Interviewer: What surface does this nanobody cover on its target, a YCII-related domain-containing protein from Alphaproteobacteria?

The target sequence is MTRWAVVFEDTPGMLVHRRKFGGEHIAYLEKNSDKILVGGGLRPVPDAPFVGGLWIVEAETYDEVVQLVLEDPYFCPDHRRFKIFFWGKAIDKEVTI

The starting nanobody is QVQLQESGGGLVQPGGSLRLSCAASGRLSDYYATSWFRQAPGKEREFVAVALWISGRTFYADSVQGRFTVSRDDAKNTVYLQMNSLKPEDTAVYYCAINEAEPGRTSETYWGQGTQVTVSS

Modelled complex:
Amino acid sequence: MTRWAVVFEDTPGMLVHRRKFGGEHIAYLEKNSDKILVGGGLRPVPDAPFVGGLWIVEAETYDEVVQLVLEDPYFCPDHRRFKIFFWGKAIDKEVTI
Amino acid sequence: QVQLQESGGGLVQPGGSLRLSCAASGRLSDYYATSWFRQAPGKEREFVAVALWISGRTFYADSVQGRFTVSRDDAKNTVYLQMNSLKPEDTAVYYCAINEAEPGRTSETYWGQGTQVTVSS
């Protein structure tokens, strides 16, 4: 099983989409929490609007990760783009976030 | 860059059907997904349906679930949107799109020019 990082980069227009689909998005993350192990929004400073997001995903293939992104209610090609990287913990220490 | 061309739009009465086609200049199987979006006047473009190439799975917006079906014909390099039981709220310009995503690169979406669907009595 391989681990992946997904980095989302949003334009300001994504804020409208986030408000519209926020509930569905949270439900989607909960439904897929066995694969999308950690998900959260990115801000440049604590009180700023969101500018993107970050997922840590466990999936067998890159294609499965793309599929998880495309199925997300937040998928919004006019306002959100993404990059996917292979990812691994540098140390073996267990963490709870 | 791949070029996409939608066709099959038109005027139809409520309860009617239309089939939209999306033809591509490049191989559709080289991309992760082919999607349909629509845009009504004064609104943002919204998701309608997607066909995922690797898994073969399809997904639909709640508003069209059970009425619309997406399919593909690899030999013709074409994706279809079958729209049944059409309602006035389905009136929009319909766009097909393909999604390109490679490891470590920013995702890209390529859009067709759109085809008008009008549902009116």

Designer: It covers a helix running through target Tyr62 to Glu71, a loop around Pro77, and a strand including Arg81 to Ile84. Numbering is sequential along each chain, not by antibody convention. All structures and binding outcomes here are computed, not measured.

Interviewer: Take L52Y, N99K and A101Q. Nanobody Leu52 packs on target Gln67, Leu70 and Glu71; Asn99 grazes Leu70 and Phe75; Ala101 contacts Tyr62, Val66 and Phe82. Is this variant a poorer binder than the start?

Designer: Yes, far poorer in prediction, with no reliable pose. Lysine and glutamine may suit these greasy surroundings badly, but no replacement is isolated.

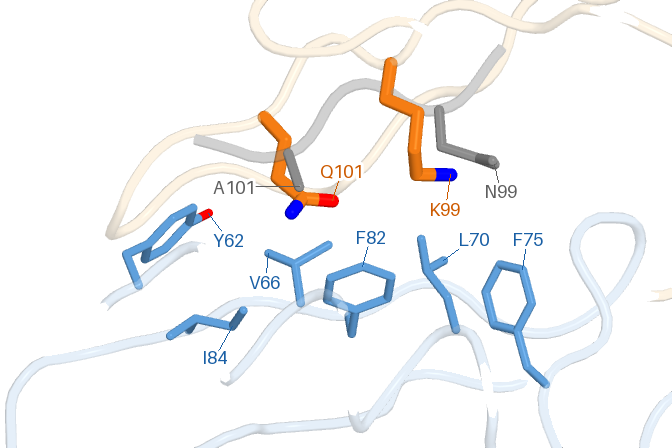
A101Q and N99K near target Val66, Leu70 and Phe82, with old side chains gray, new ones orange and target residues blue. Here and below, any dashes link polar atoms that lie close in one sampled model; the text counts only contacts that most of the models share.

Interviewer: Tell me whether the variant with I54V, G104N and S107P is predicted to bind better or worse. Ile54 touches target Asp63, while Gly104 and Ser107 pair backbones with target Ile84 and Phe82.

Designer: Much worse, the prediction says, and placement is uncertain. Proline lacks an amide hydrogen, so it could disrupt that pairing.

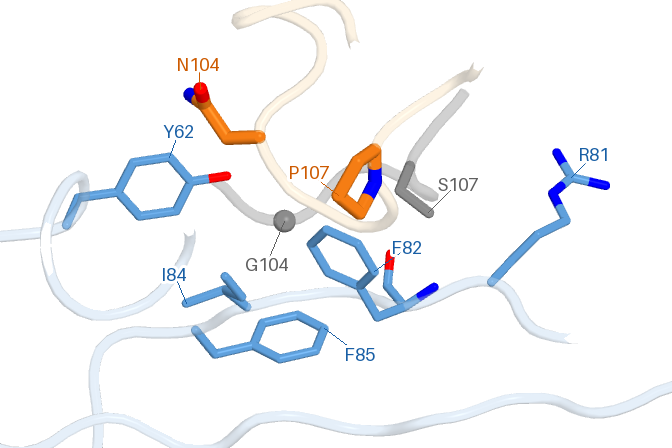
S107P and G104N overlaid on the earlier pose, beside target Phe82 and Ile84.

Interviewer: Ala33 just brushes target Leu70. After A33Y, is binding more or less avid?

Designer: Far less avid, as modelled. No dependable pose emerges, so contacts cannot explain why.

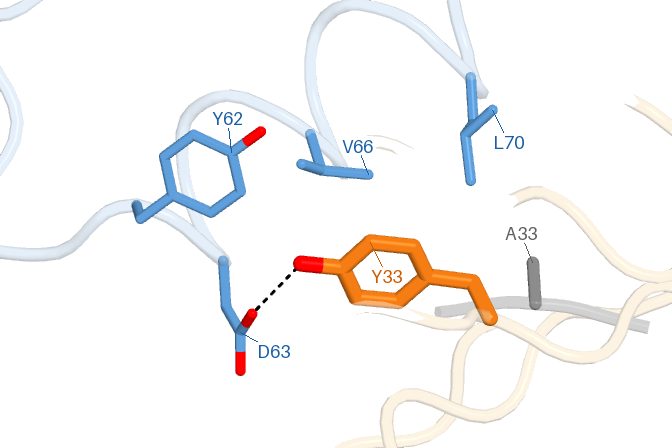
A33Y beside target Asp63, Val66 and Leu70.

Interviewer: Do Y32F, A101L and G104Q gain or lose affinity? Tyr32 packs on the target helix and hydrogen-bonds to its Asp63; Ala101 and Gly104 bond to target Tyr62 and Ile84 through backbone.

Designer: They lose much predicted affinity, leaving the pose unsettled. Enlarging two small CDR3 residues may crowd the interface.

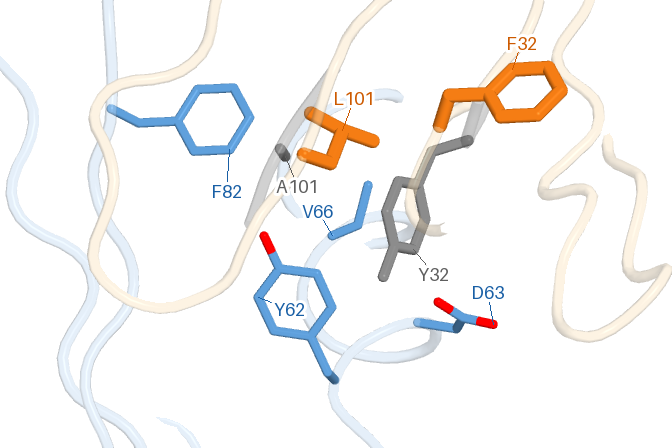
A101L and Y32F near target Tyr62, Asp63 and Phe82.

Interviewer: Glu102's backbone bonds to target Tyr62, and Ser107 bonds to target Arg81 and Phe82. Will E102P with S107K engage more strongly?

Designer: No, far less strongly in the model, with no credible pose. Proline might distort the loop, or lysine repel the target's Arg81 and Lys83.

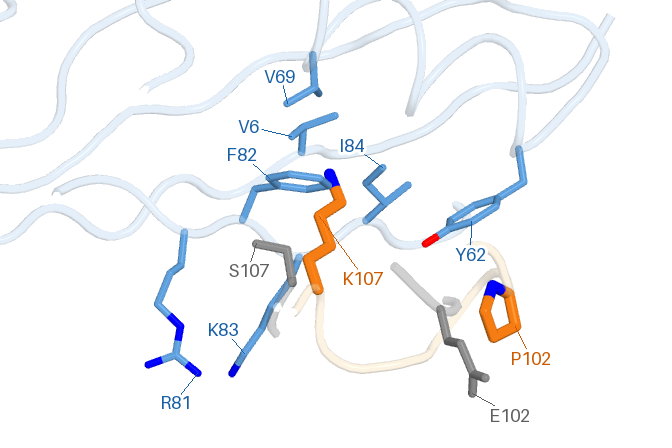
S107K and E102P overlaid on the earlier pose, near target Tyr62, Arg81 and Lys83.

Interviewer: Can Y32G, S55T and G104R out-bind the start? Tyr32, Ser55 and Gly104 hydrogen-bond to target Asp63, Gln67 and Ile84 respectively.

Designer: No, the variant is predicted to fall far short and finds no firm pose. Gly104's flexibility may matter, though it never changes alone.

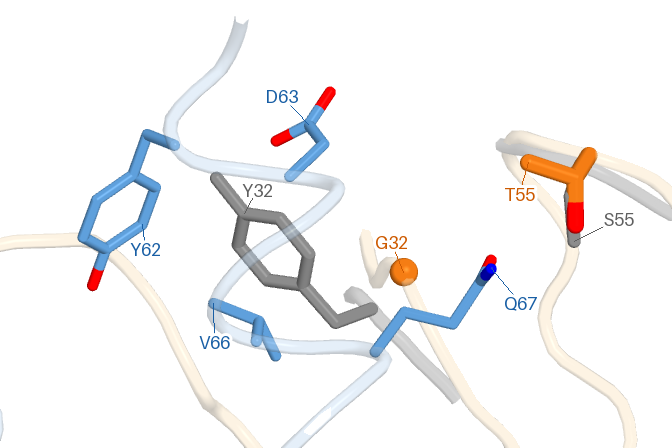
Y32G and S55T overlaid on the earlier pose, near target Asp63 and Gln67.

Interviewer: Consider A33Y, L52Y and N99F. Ala33 and Asn99 skim target Leu70, which Leu52 packs against. Is this a poorer binder?

Designer: No, a far better predicted binder, and now the best design so far. Tyr33 hydrogen-bonds to target Asp63, as Tyr32 formerly did, and covers Val66 and Leu70. Tyr52 bonds to target Glu71, while Phe99 packs on Leu70, Phe75 and Pro77. The rings probably bury hydrophobic surface while the hydroxyls reach acidic neighbours. Since A33Y alone fares badly, context evidently matters.

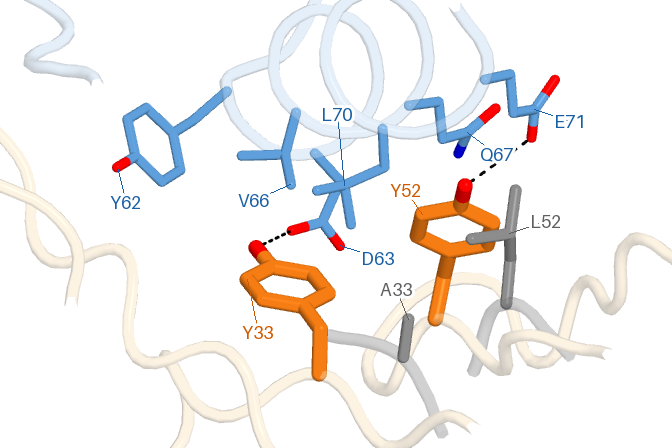
L52Y and A33Y beside target Asp63, Leu70 and Glu71.

Interviewer: From there, tell me whether Y33R and T109S are predicted to help or hurt. Tyr33 holds target Asp63, Val66 and Leu70; Thr109 grazes Pro77 and Arg81.

Designer: Predicted binding is much worse, without a trustworthy pose. Charge may be unwelcome beside the target's Val66 and Leu70.

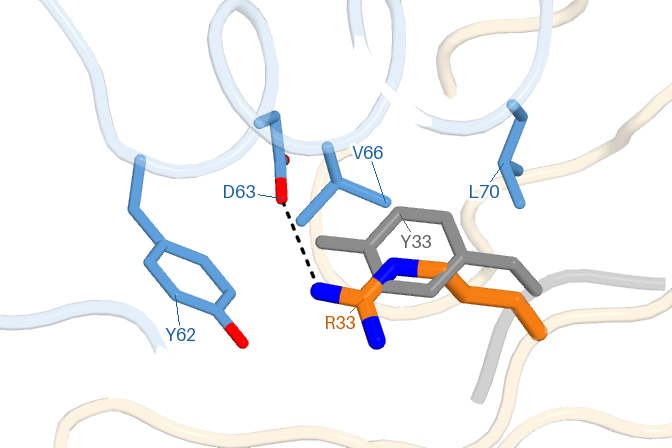
Y33R near target Asp63, Val66 and Leu70.

Interviewer: After Y33L, F59L and A101P, is binding more or less avid? Tyr33 and Phe59 lie against the target helix, and Ala101's backbone bonds to its Tyr62.

Designer: Far less avid, it seems from the model, and the pose is unresolved. Proline could strain CDR3, though two aromatic rings also disappear.

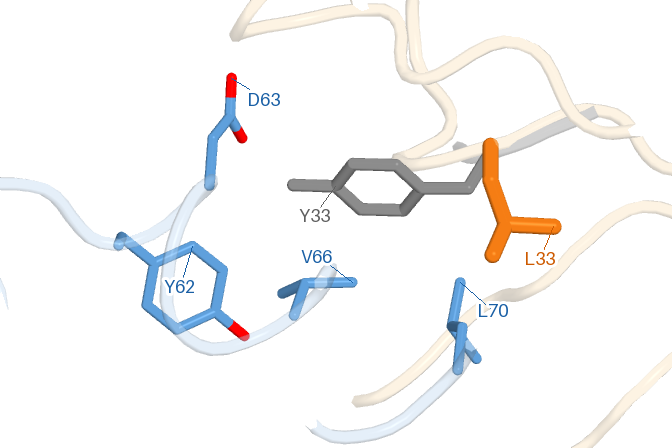
Y33L overlaid on the earlier pose, near target Asp63, Val66 and Leu70.

Interviewer: Ile54 packs on target Asp63, and Phe99 on Leu70, Phe75 and Pro77. Does I54T with F99W gain or lose affinity?

Designer: It loses predicted affinity. Thr54 hydrogen-bonds to target Asp63 and Trp99 keeps the same partners, so the contacts leave this unexplained.

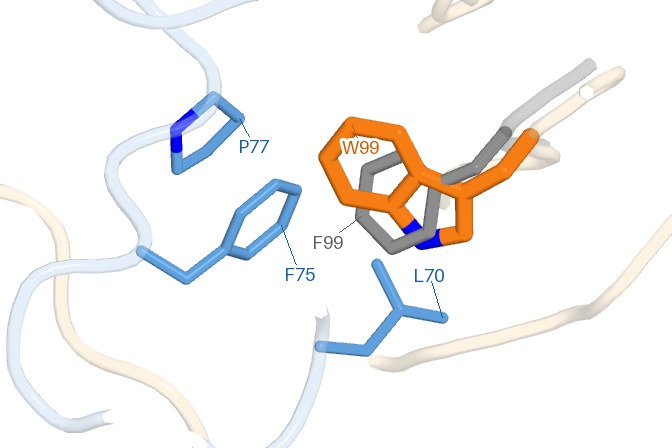
F99W against target Leu70, Phe75 and Pro77.

Interviewer: Will Y52D and E108Y strengthen engagement? Tyr52 contacts target Gln67 and Glu71; Glu108 now only skims Arg81.

Designer: No, modelled engagement is far weaker. Asp52 sits near target Asp63, probably repelling it, and Tyr108 finds no stable partner.

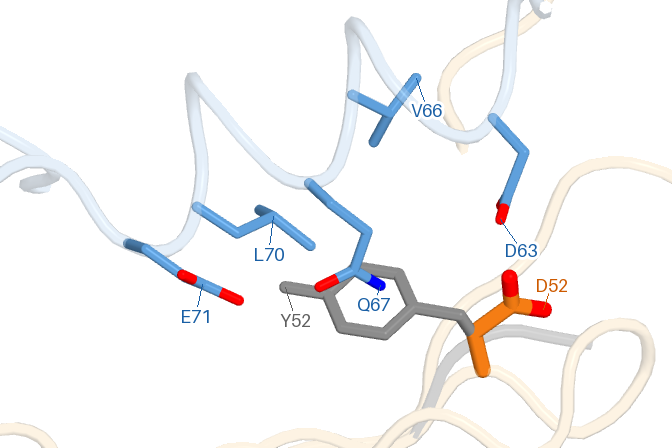
Y52D near target Asp63, Gln67 and Glu71.

Interviewer: Ser107 bonds to target Phe82, and Thr109 brushes Pro77. Can S107M with T109I out-bind the best design so far?

Designer: No, it is predicted to fall short. Met107 keeps the backbone pairing and adds packing on target Phe75 and Arg81, while Ile109 meets Pro77. However, Tyr33 and Phe99 lose target Leu70, suggesting that the bulk shifts the nanobody.

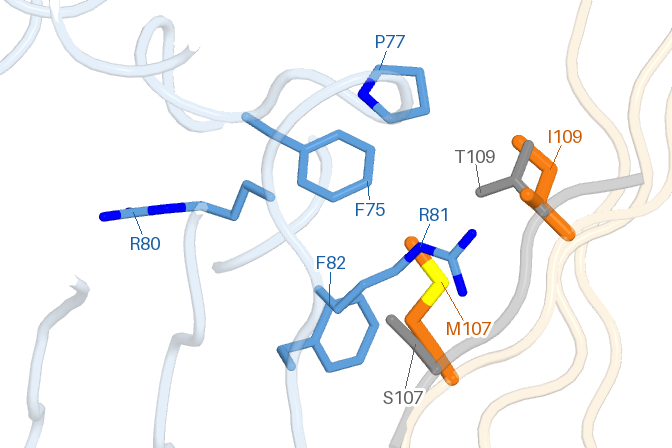
S107M and T109I near target Phe75, Pro77 and Phe82.

Interviewer: Do W53R, E108K and T109M make a poorer binder? Trp53 has no lasting contact; Glu108 and Thr109 graze target Arg81.

Designer: Yes, a far poorer one in prediction. None of the new residues holds the target, and helix packing thins. Lys108 may be repelled by target Arg81.

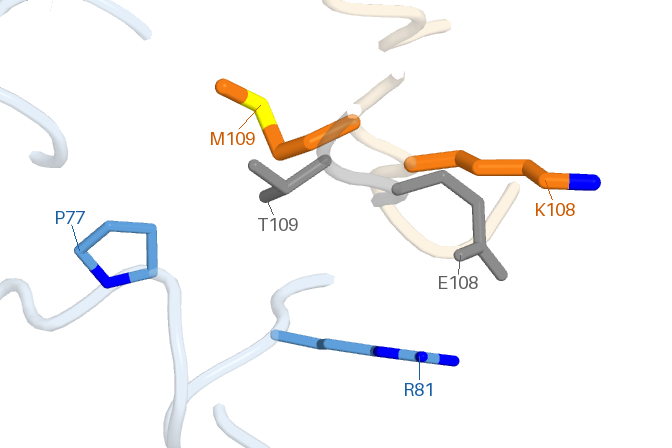
T109M and E108K near target Pro77 and Arg81.

Interviewer: With Y33H, A101F and R105Y, is the nanobody expected to bind better or worse? Tyr33 bonds to target Asp63, Ala101 packs on Phe82, and Arg105 skims Phe82 and Lys83.

Designer: Far worse, as computed, with no convincing pose. Phenylalanine may not fit at 101, though its effect is not separable.

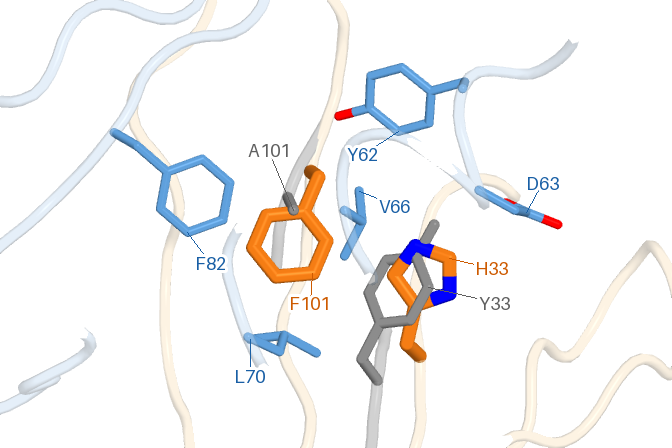
Y33H and A101F near target Asp63, Val66 and Phe82.

Interviewer: After R105E alone, changing that light contact with target Phe82 and Lys83, is binding more or less avid?

Designer: More avid, the model suggests, so we keep it. Glu105 still makes little contact, but Ser55, Glu102 and Thr109 gain contacts with target Gln67, Tyr62 and Pro77. Negative charge may complement the basic target strand at a distance.

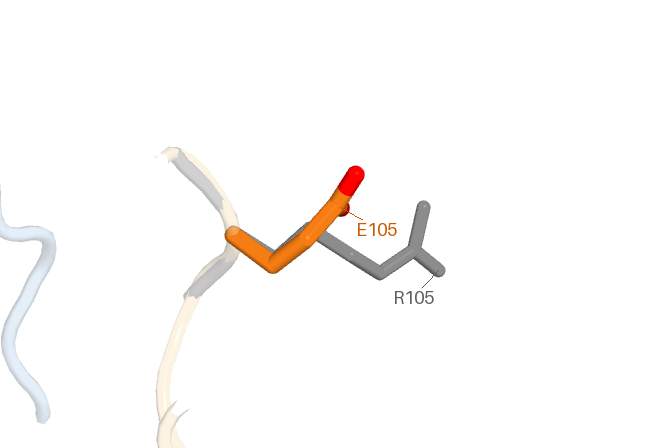
R105E, with no target residue close enough to draw.

Interviewer: Tyr32 now lacks steady contact, and Ser55 bonds to target Asp63 and Gln67. Do Y32P and S55D gain or lose affinity?

Designer: They gain predicted affinity, and both carry forward. Pro32 holds nothing, and Asp55 retains only the bond to target Gln67. Contacts don't explain the gain; proline might stiffen CDR1.

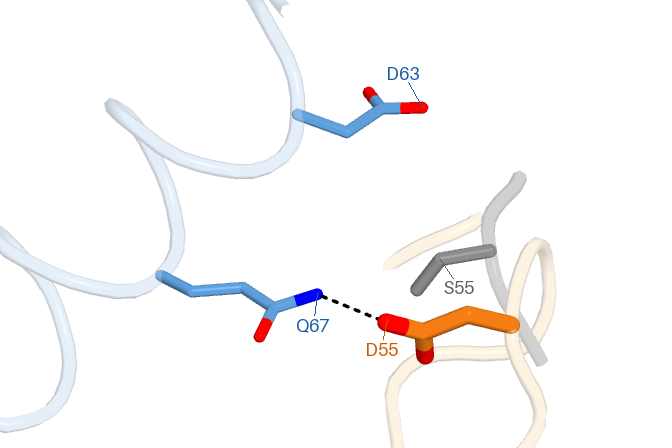
S55D near target Asp63 and Gln67.

Interviewer: Will Y33K and F59H engage more strongly? Tyr33 contacts target Asp63, Val66 and Leu70, and Phe59 packs on Glu71.

Designer: No, far less strongly in prediction. Lys33 keeps only target Leu70, and His59 hardly reaches Glu71. Burying lysine's charge is plausibly costly.

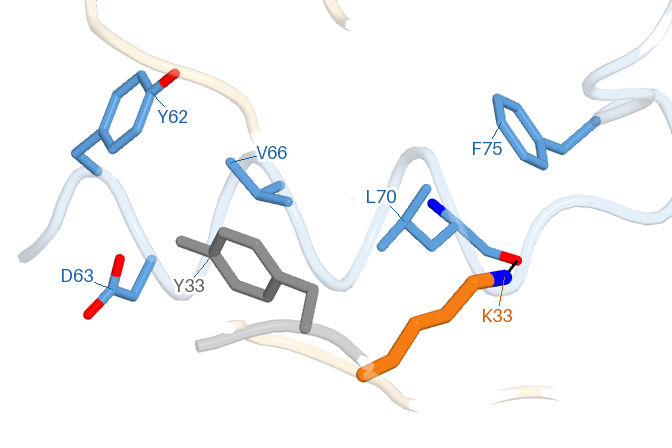
Y33K near target Asp63, Val66 and Leu70.

Interviewer: Can Y33A with F99L out-bind the best design so far? Both old rings cover target Leu70, with Tyr33 also bonding to Asp63.

Designer: No, it roughly ties in prediction and is not kept. Ala33 merely brushes target Leu70, while Leu99 packs on Leu70 and Phe82. Tyr33 thus seems dispensable in this setting, perhaps because leucine maintains the hydrophobic contact.

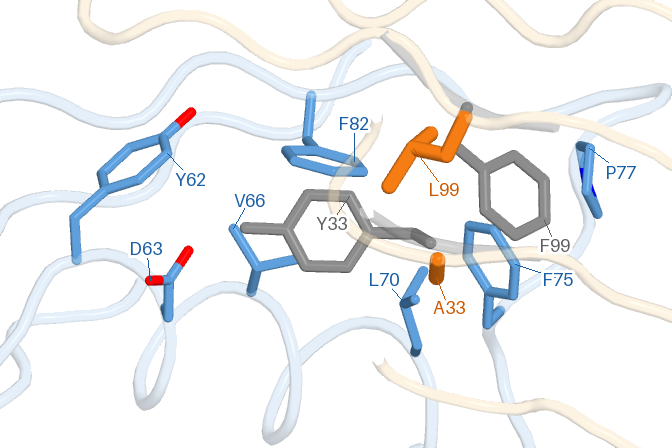
F99L and Y33A near target Leu70, Phe75 and Phe82.

Interviewer: Do Y52N, F59Y and S107V give a poorer binder? Tyr52 and Phe59 contact target Glu71, and Ser107 bonds to Phe82.

Designer: Yes, a poorer predicted binder. Asn52 bonds to target Asp63 and Gln67, but Asp55 and Arg57 lose their Gln67 bonds. Tyr59 keeps its packing, while Val107 lacks serine's side-chain bond to target Phe82. The losses probably outweigh the additions.

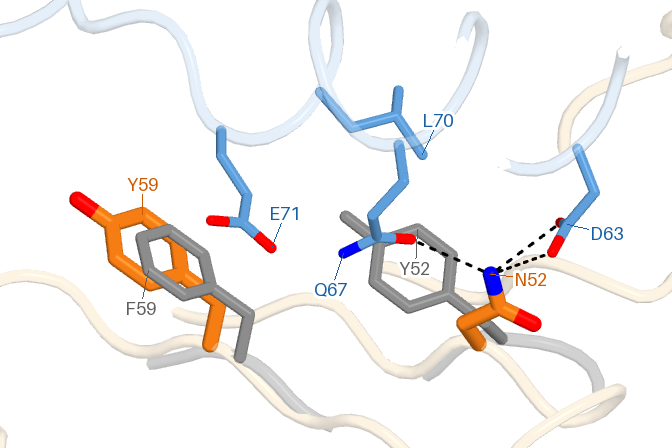
Y52N and F59Y near target Asp63, Gln67 and Glu71.

Interviewer: Which design is best overall?

Designer: The one carrying Y32P, A33Y, L52Y, S55D, N99F and R105E. It has a confident modelled interface and is predicted to bind far better than the start.

Its sequence is QVQLQESGGGLVQPGGSLRLSCAASGRLSDYPYTSWFRQAPGKEREFVAVAYWIDGRTFYADSVQGRFTVSRDDAKNTVYLQMNSLKPEDTAVYYCAIFEAEPGETSETYWGQGTQVTVSS

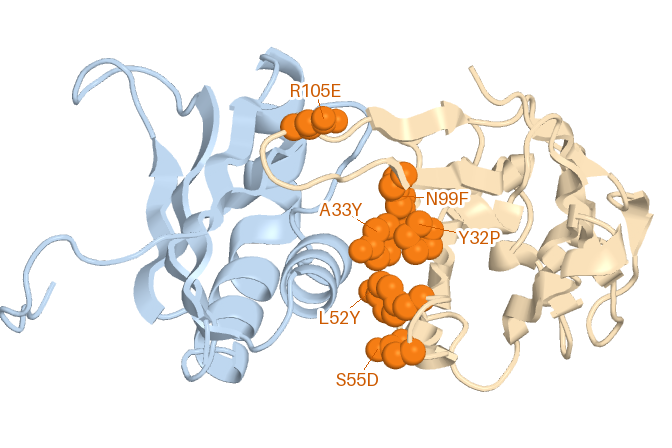
The final complex, target pale blue and nanobody pale orange, with side chains changed from the start as orange spheres.

Interviewer: What does this target want from a binder?

Designer: The predictions favor a hydrophobic residue at nanobody position 99, phenylalanine or possibly leucine, against target Leu70. Around it, they favor Tyr52, Phe59 and Arg57 at target Glu71, and a hydrogen-bond partner at 55 for Gln67. Tyr33 suits the helix in the right company, though alanine can serve alongside Leu99.

In CDR3, they favor small Ala101, Gly104 and Ser107, whose backbones bond to target Tyr62, Ile84 and Phe82, and acidic residues at 105 and 108 near the basic strand. Framework Phe37 and Trp111 cover target Pro77, and Arg45 pairs with Asp78.

They disfavor positive charge at 33 or 108, aspartate at 52, and bulk or proline at 101 and 107, although these warnings all come from combined replacements.